The target, an iron-sulfur cluster assembly protein from Desmospora (possibly one domain of it): MEVIIEPNTHQRLMECRPTTDAALRLAALHEGCGCGATLLYEMNWDLPQPDDLRQEVGSITVVVDRESALYFDSTLQVEHLPDANGFSLKSANQIYLSNTAL

The starting binder, a nanobody: QVQLVESGGGLVQAGGSLRLSCAASGFTASKGIFWWYRQAPGKEREWVAAIYTNSDRTWYADSVKGRFTISRDNAKNTVYLQMNSLKPEDTAVYYCNVAALDPRREFFSYWGQGTQVTVSA

Predicted structure:
Amino acid sequence: MEVIIEPNTHQRLMECRPTTDAALRLAALHEGCGCGATLLYEMNWDLPQPDDLRQEVGSITVVVDRESALYFDSTLQVEHLPDANGFSLKSANQIYLSNTAL
Amino acid sequence: QVQLVESGGGLVQAGGSLRLSCAASGFTASKGIFWWYRQAPGKEREWVAAIYTNSDRTWYADSVKGRFTISRDNAKNTVYLQMNSLKPEDTAVYYCNVAALDPRREFFSYWGQGTQVTVSA
């Protein structure tokens, strides 16, 4: 899994990052009772964990847990959305998050 | 029944090399990642390398980058860890792990029994 962050988005992430130790976590979570019907996707600041897959994109560390990694496509793009004051997460095939606050 | 069997461990002098193998059977996956973990006495288990089942994408822990190489042979359903320039701190039991989605996209994970690697000064 490769994460692409363009320079303007990178700068906005650095401005939003709560501490220098925080990583950008990408997560795929099962919704509801565990019926397997729907995945919820999240992007948020978190502390790295020992079993995370890690990728350094400039000064931003991106982390994903072992299970979540299986639900994302191979190439992901994080973009800042100036008009919405949020961020999107998508691949060529899918929008995981259309707008989320960080 | 799922089986992961590690082999290739042993005693080696510092600076030496070993190649570990993990033969996998008994499961069907739509997507997965093979992992090598290690656990030294008195320490928590830590991963060292990972490879997708369906691509050449790999990951390495910083402590082993440039020294270890993970690879796979899909025809034999086997994953390998080539360990070069071994150091005493690489001494550990090495475990193979698969983390995968079955054809229904349900997550599963299985561990091997481990193989001992001992690196003498």
């Amino acid at each position: 899994m490769e994460v692409i962050i363009e320079p303007n988005t990178h700068q906005r992430l650095m401005e939003c990052r709560p501490t220098t130790d925080a990583a950008l976590r990408l997560a795929a979570l099962h919704e509801g009772c565990g019926c397997g019907a729907t995945l919820l996707y999240e992007m948020n600041w978190d502390l790295p964990q020992p079993d995370d897959l890690r990728q350094e994109v400039g000064s931003i560390t991106v982390v994903v847990d072992r299970e979540s990694a299986l639900y994302f496509d191979s190439t992901l793009q994080v973009e800042h959305l100036p008009d919405a004051n949020g961020f999107s997460l998508k691949s060529a095939n899918q929008i995981y998050l259309s707008n989320t606050a960080l | 029944q799922v089986q992961l069997v590690e082999s290739g461990g042993g005693l080696v002098q510092a600076g030496g090399s070993l190649r570990l193998s993990c033969a996998a059977s008994g499961f069907t996956a739509s997507k997965g990642i093979f992992w090598w973990y290690r656990q030294a006495p008195g320490k928590e288990r830590e991963w060292v390398a990972a490879i997708y089942t369906n691509s050449d994408r790999t990951w390495y822990a910083d402590s082993v980058k440039g020294r270890f190489t993970i690879s796979r042979d899909n025809a034999k359903n086997t994953v390998y860890l080539q360990m070069n320039s071994l150091k005493p701190e690489d001494t550990a039991v090495y475990y193979c792990n698969v983390a995968a989605l079955d054809p229904r996209r349900e997550f599963f994970s299985y561990w091997g029994q481990g193989t001992q690697v001992t690196v003498s000064a």

The target site includes Arg66, the helical residues Glu67, Ala69, Leu70 and Tyr71, a patch around Asp51 and Leu53, and the N-terminal Met1. Each chain is numbered sequentially, without an antibody numbering scheme. All structures and binding effects here are computed rather than measured, so they may be mistaken.

## Design 1: positions 99 and 100

In the binder's CDR3, Ala99 grazes target Arg66 and Leu70, and Ala100 grazes Leu70. What follows from proline in place of Ala99 and serine in place of Ala100?

Computed binding goes down from the start. No reliable pose emerges, so the cause is unclear.

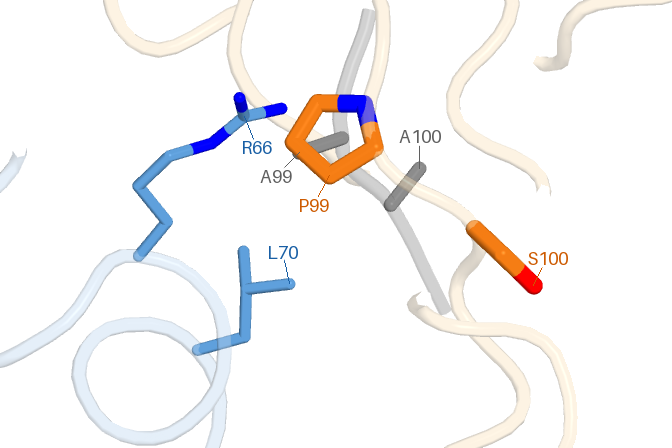
Pro99 and Ser100 overlaid on the earlier pose near Arg66 and Leu70, with old side chains gray, new ones orange and target residues blue. The close-ups each come from a single predicted structure, whose polar contacts are dashed; the text counts only contacts that most of the models share.

## Design 2: position 109

Ser109 in CDR3 hydrogen-bonds to target Arg66. How does aspartate in place of Ser109 fare?

It brings a predicted gain and is carried forward. The hydrogen bond becomes a salt bridge, and the negative carboxylate probably suits the positive arginine better than a neutral hydroxyl does.

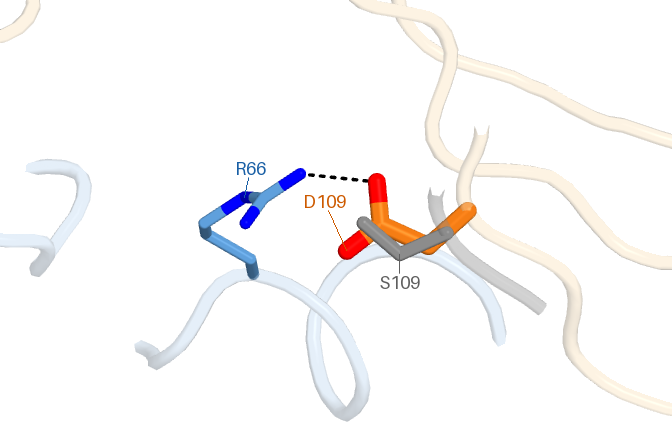
Aspartate in place of Ser109, with target Arg66.

## Design 3: positions 31 and 35

In CDR1, Lys31 lies against target Leu70 and hydrogen-bonds to the Phe72 backbone, while Trp35 rests on Leu53 and Arg66. What about tryptophan in place of Lys31 and isoleucine in place of Trp35?

The pair is disfavored by the calculation. Trp31 touches Leu70 and bonds to its backbone instead of Phe72's. Ile35 reaches only Arg66, and bonds elsewhere to target Pro50 and Met1 disappear. Any of these losses could contribute.

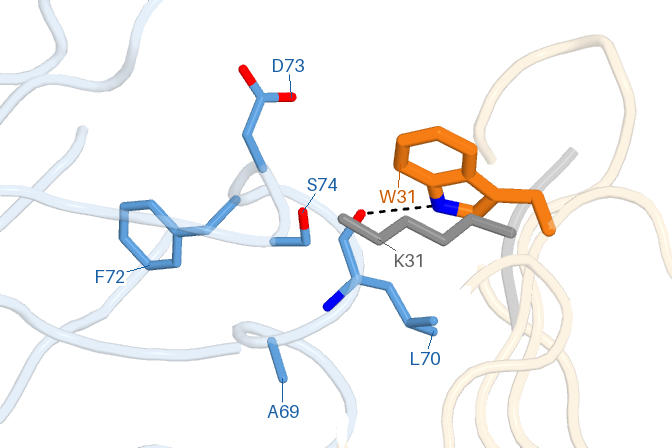
Tryptophan in place of Lys31, with target Leu70 and Phe72.

## Design 4: positions 52 and 100

Tyr52 in CDR2 touches target Met1 and hydrogen-bonds to its backbone; Ala100 skims Leu70. What do phenylalanine in place of Tyr52 and valine in place of Ala100 do?

The predicted loss is large, with no dependable pose. Phenylalanine lacks a hydrogen-bonding hydroxyl, which may matter, but this design cannot separate the edits.

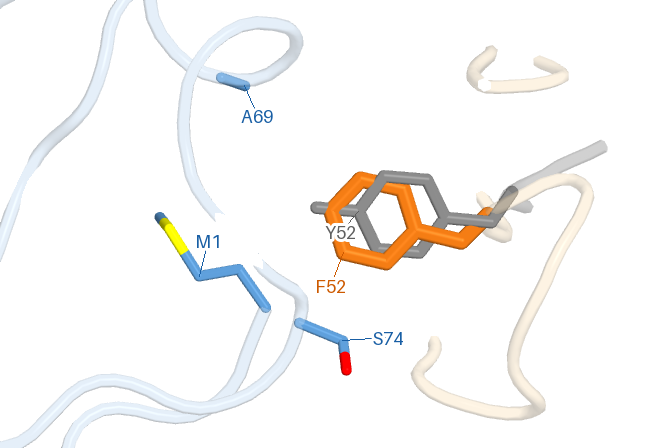
Phenylalanine in place of Tyr52, with target Met1, Ala69 and Ser74.

## Design 5: position 101

Leu101 in CDR3 nestles against target Leu70 and Tyr71. How does phenylalanine in place of Leu101 compare?

It comes out far behind in the prediction and cannot be placed reliably. The rigid ring may fit poorly where branched leucine sat.

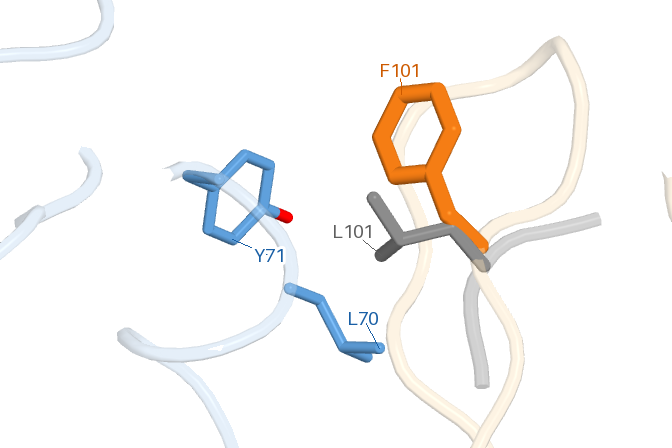
Phenylalanine in place of Leu101, with target Leu70 and Tyr71.

## Design 6: position 99

Binder Ala99 only brushes target Arg66 and Leu70. What happens with tyrosine in place of Ala99?

Computed binding falls sharply, and the pose is uncertain. There may be too little room for a ring.

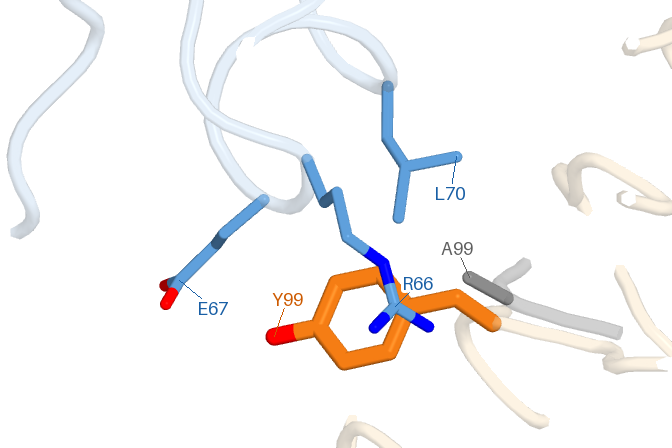
Tyrosine in place of Ala99, with target Arg66, Glu67 and Leu70.

## Design 7: positions 52 and 100

Binder Tyr52 touches and hydrogen-bonds to target Met1, and Ala100 skims Leu70. What about glutamate in place of Tyr52 and valine in place of Ala100?

A large predicted gain makes this the best design so far. Glu52 keeps the Met1 backbone bond, Val100 still only skims Leu70, and binder Trp47 gains packing against target Asp51 and Leu53. Design 4 also carried Val100, so the gap between them comes from position 52, where a polar group plausibly suits the target's N-terminus. Valine's own contribution is unknown.

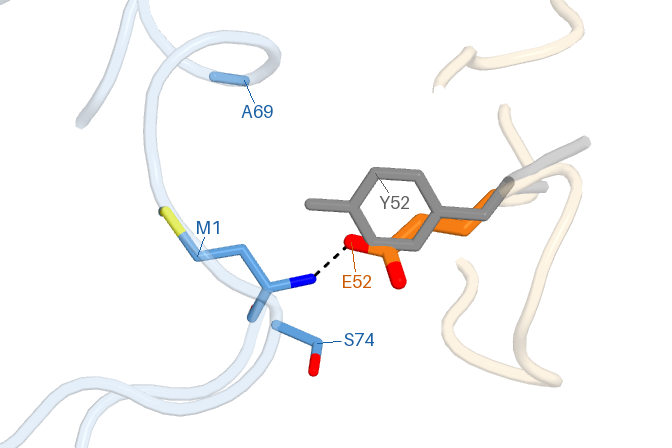
Glutamate in place of Tyr52, with target Met1, Ala69 and Ser74.

## Design 8: positions 35 and 57

Binder Trp35 covers target Leu53 and Arg66, and CDR2's Arg57 hydrogen-bonds to the Met1 backbone. What comes of glutamate in place of Trp35 and glutamine in place of Arg57?

They are predicted to impair binding severely, leaving no trustworthy pose. Losing tryptophan's broad surface is a possible cause, though either edit could be responsible.

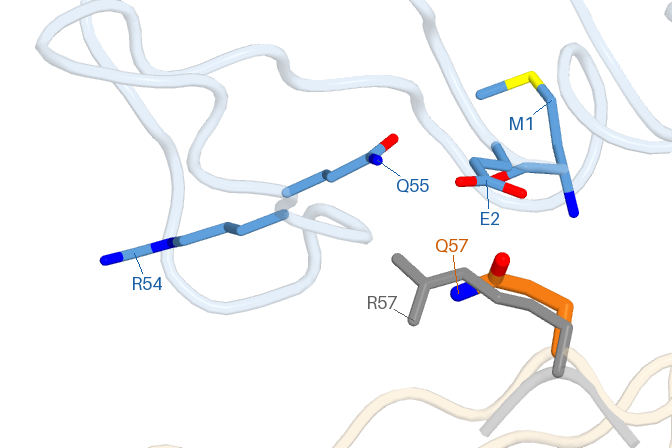
Glutamine in place of Arg57, with target Met1, Glu2, Arg54 and Gln55.

## Design 9: positions 33 and 97

CDR1's Ile33 contacts target Leu70, and CDR3's Asn97 hydrogen-bonds to Arg66. How do phenylalanine in place of Ile33 and serine in place of Asn97 fare?

The calculation strongly disfavors them. Both contacts persist, Phe33 also reaches target Ala69, and binder Tyr37 gains contacts with Asp51 and Arg66. However, binder Glu52 and Arg57 lose their Met1 bonds, suggesting a costly shift in pose.

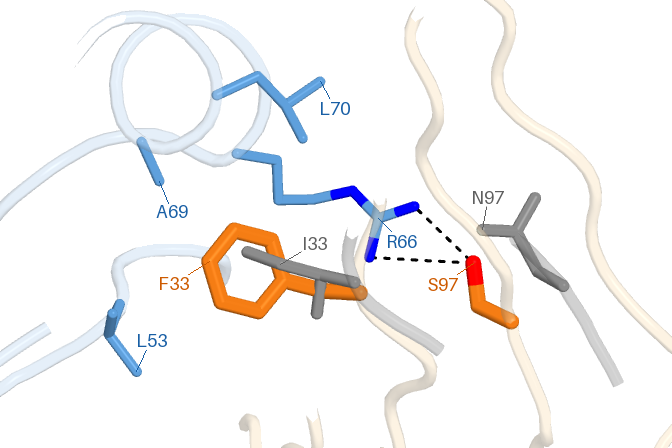
Phe33 and Ser97, with target Leu53, Arg66, Ala69 and Leu70.

## Design 10: positions 29 and 107

CDR1's Ala29 has no lasting target contact, while CDR3's Phe107 lies on target Glu67 and Leu70. What follows from serine in place of Ala29 and tyrosine in place of Phe107?

Computed binding goes up, and both edits are kept. The contacts are unchanged and do not explain the gain, which cannot be assigned to either edit.

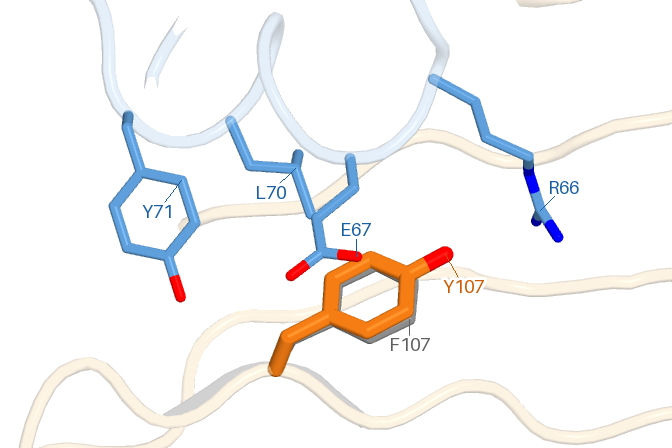
Tyrosine in place of Phe107, with target Glu67 and Leu70.

## Design 11: positions 32 and 99

CDR1's Gly32 brushes target Leu70; Ala99 brushes Arg66 and Leu70. What about leucine in place of Gly32 and aspartate in place of Ala99?

The result is a large predicted loss. Leu32 makes no consistent contact. Asp99 meets Leu70 and forms a salt bridge with Arg66, but binder Asp109 loses its own. The acids may compete, or leucine may distort CDR1.

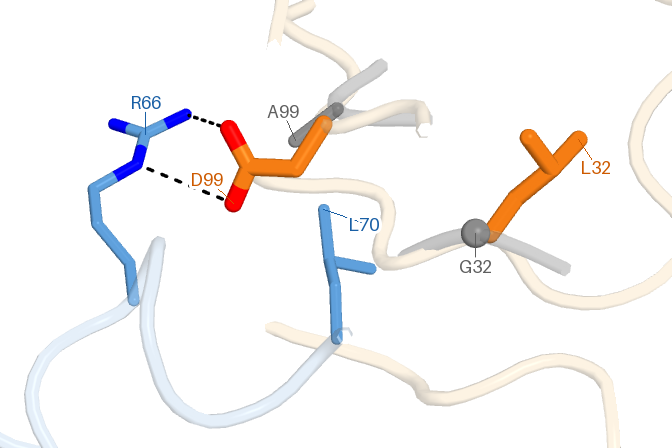
Leu32 and Asp99, with target Arg66 and Leu70.

## Design 12: position 52

Binder Glu52 hydrogen-bonds to the backbone of target Met1. What does valine in place of Glu52 do?

Computed binding drops steeply. Valine merely grazes Met1, and binder Trp47 loses target Leu53. This supports the inference that position 52 needs a side chain able to hydrogen-bond.

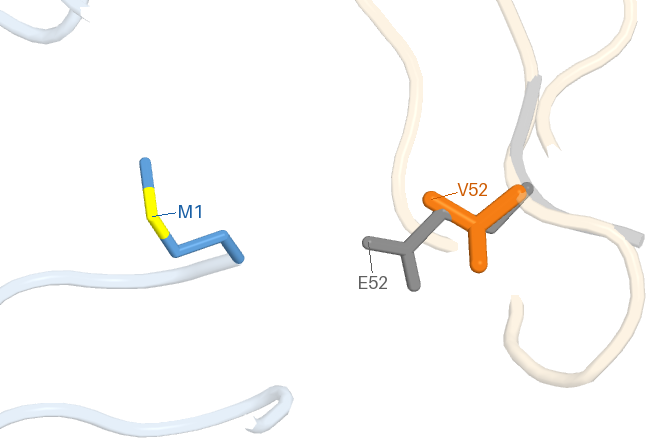
Valine in place of Glu52, with target Met1.

## Design 13: position 97

Binder Asn97 hydrogen-bonds to target Arg66. How does aspartate in place of Asn97 compare?

It is heavily disfavored by the calculation, with no settled pose. Since Asp109 already pairs with Arg66, another negative charge nearby may be poorly compensated.

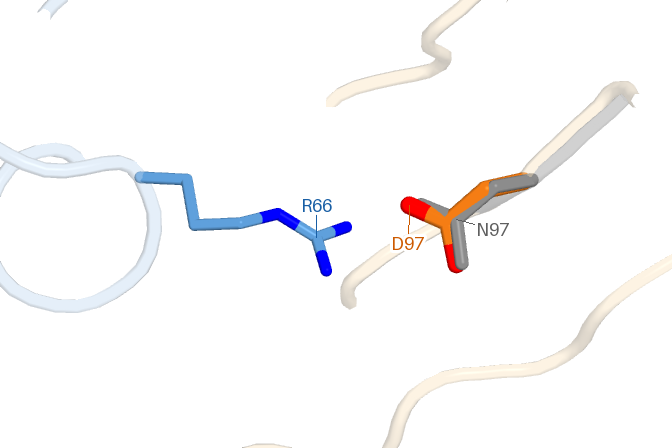
Aspartate in place of Asn97, overlaid on the earlier pose near target Arg66.

## Design 14: positions 35 and 57

Binder Trp35 rests on target Leu53 and Arg66, and Arg57 bonds to the Met1 backbone. What happens with aspartate in place of Trp35 and tyrosine in place of Arg57?

The design comes out behind in the prediction. Tyr57 touches target Met1, Glu2 and Gln55, hydrogen-bonding to the last. Asp35 forms a salt bridge with Arg66, but Asp109's bridge and tryptophan's packing vanish, perhaps outweighing the additions.

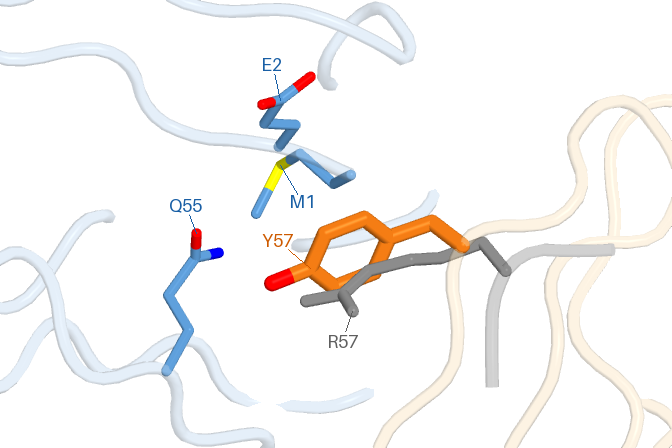
Tyrosine in place of Arg57, with target Met1, Glu2 and Gln55.

## Design 15: position 32

Binder Gly32 lightly touches target Leu70. What comes of valine in place of Gly32?

It is predicted to impair binding. Valine still only grazes Leu70, while binder Ile33 gains target Ala69 and Trp47 trades Leu53 for a Pro50 backbone bond. Added bulk may nudge the binder out of position.

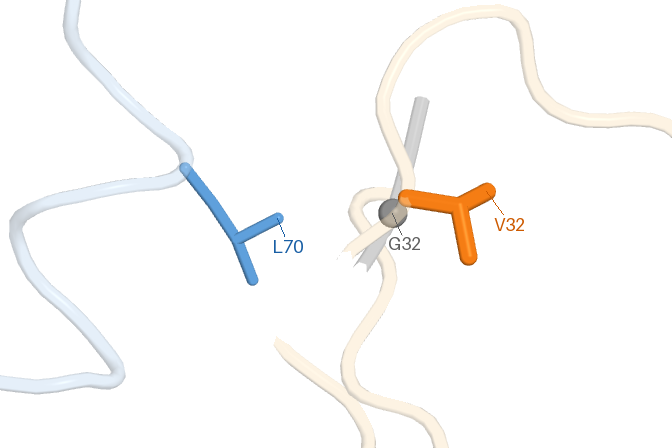
Valine in place of Gly32, with target Leu70.

## Design 16: position 31

Binder Lys31 contacts target Leu70 and the Phe72 backbone. How does alanine in place of Lys31 fare?

A large predicted loss follows, without a reliable pose. Alanine probably lacks both the reach for packing and the polar tip for hydrogen bonding.

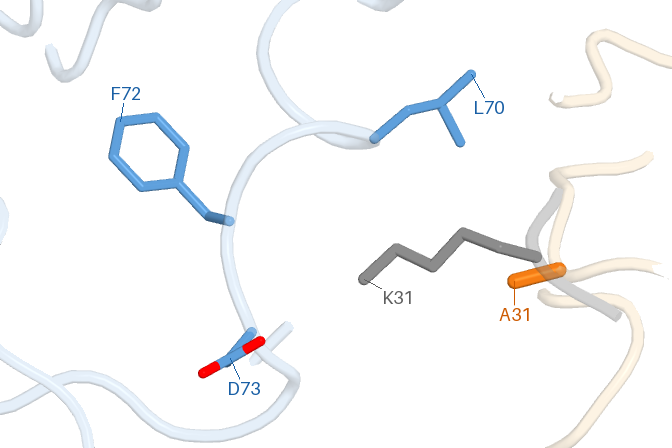
Alanine in place of Lys31, overlaid on the earlier pose near target Leu70, Phe72 and Asp73.

## Design 17: position 101

Binder Leu101 sits against target Leu70 and Tyr71. What about methionine in place of Leu101?

It falls far behind in the prediction, and its placement is uncertain. Methionine and phenylalanine are both hydrophobic, so leucine's particular shape seems to matter.

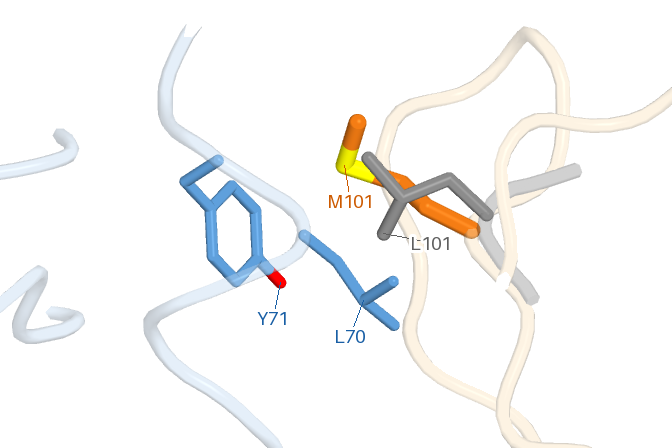
Methionine in place of Leu101, with target Leu70 and Tyr71.

## Design 18: positions 107 and 109

Binder Tyr107 lies on target Glu67 and Leu70, and Asp109 pairs with Arg66. What do serine in place of Tyr107 and asparagine in place of Asp109 do?

Computed binding goes far down, with no dependable pose. Removing the ring, the charge or both could explain it.

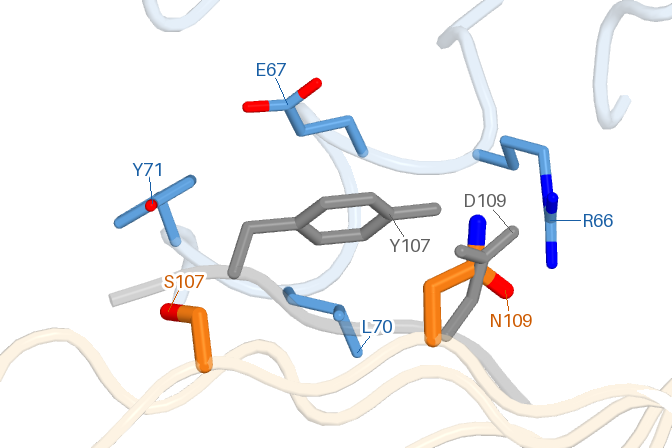
Ser107 and Asn109 overlaid on the earlier pose near target Arg66, Glu67, Leu70 and Tyr71.

## What the predictions favor

Design 10 is the best overall, far ahead of the start in the prediction: QVQLVESGGGLVQAGGSLRLSCAASGFTSSKGIFWWYRQAPGKEREWVAAIETNSDRTWYADSVKGRFTISRDNAKNTVYLQMNSLKPEDTAVYYCNVAVLDPRREYFDYWGQGTQVTVSA

It carries Ser29, Glu52, Val100, Tyr107 and Asp109, and its interface is modelled with confidence.

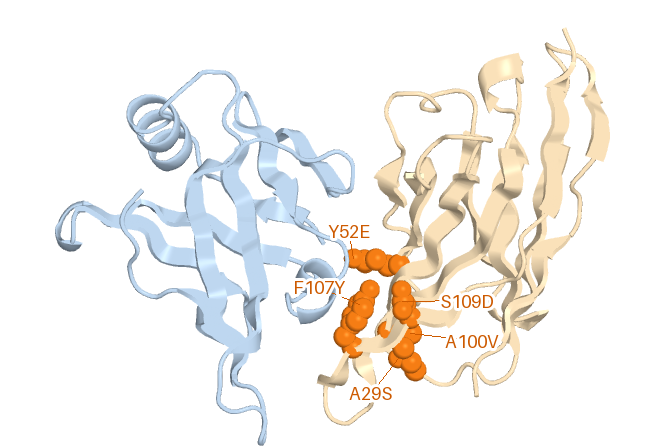
The final complex, target pale blue and binder pale orange, with changed side chains as orange spheres.

At target Arg66, the predictions favor an acid at binder position 109, alongside neutral hydrogen bonds from Tyr37 and Asn97. The broad rings of binder Trp35, Trp47 and Trp59 cover target Leu53. Around target Leu70 and Tyr71, the favored arrangement has a long lysine at 31, aliphatic Ile33 and Leu101, and a ring at 107, with binder Arg105 also contacting Tyr71. At target Met1, glutamate is the favored hydrogen-bonding residue tried at 52, accompanied by Arg57.

The predictions argue against bulk at binder positions 32 and 99, nonpolar residues at 52, reshaping Leu101 and shortening Lys31. Designs that replace Trp35 or add further acids around Arg66 also fall behind, though among these only Asp97 is tested alone.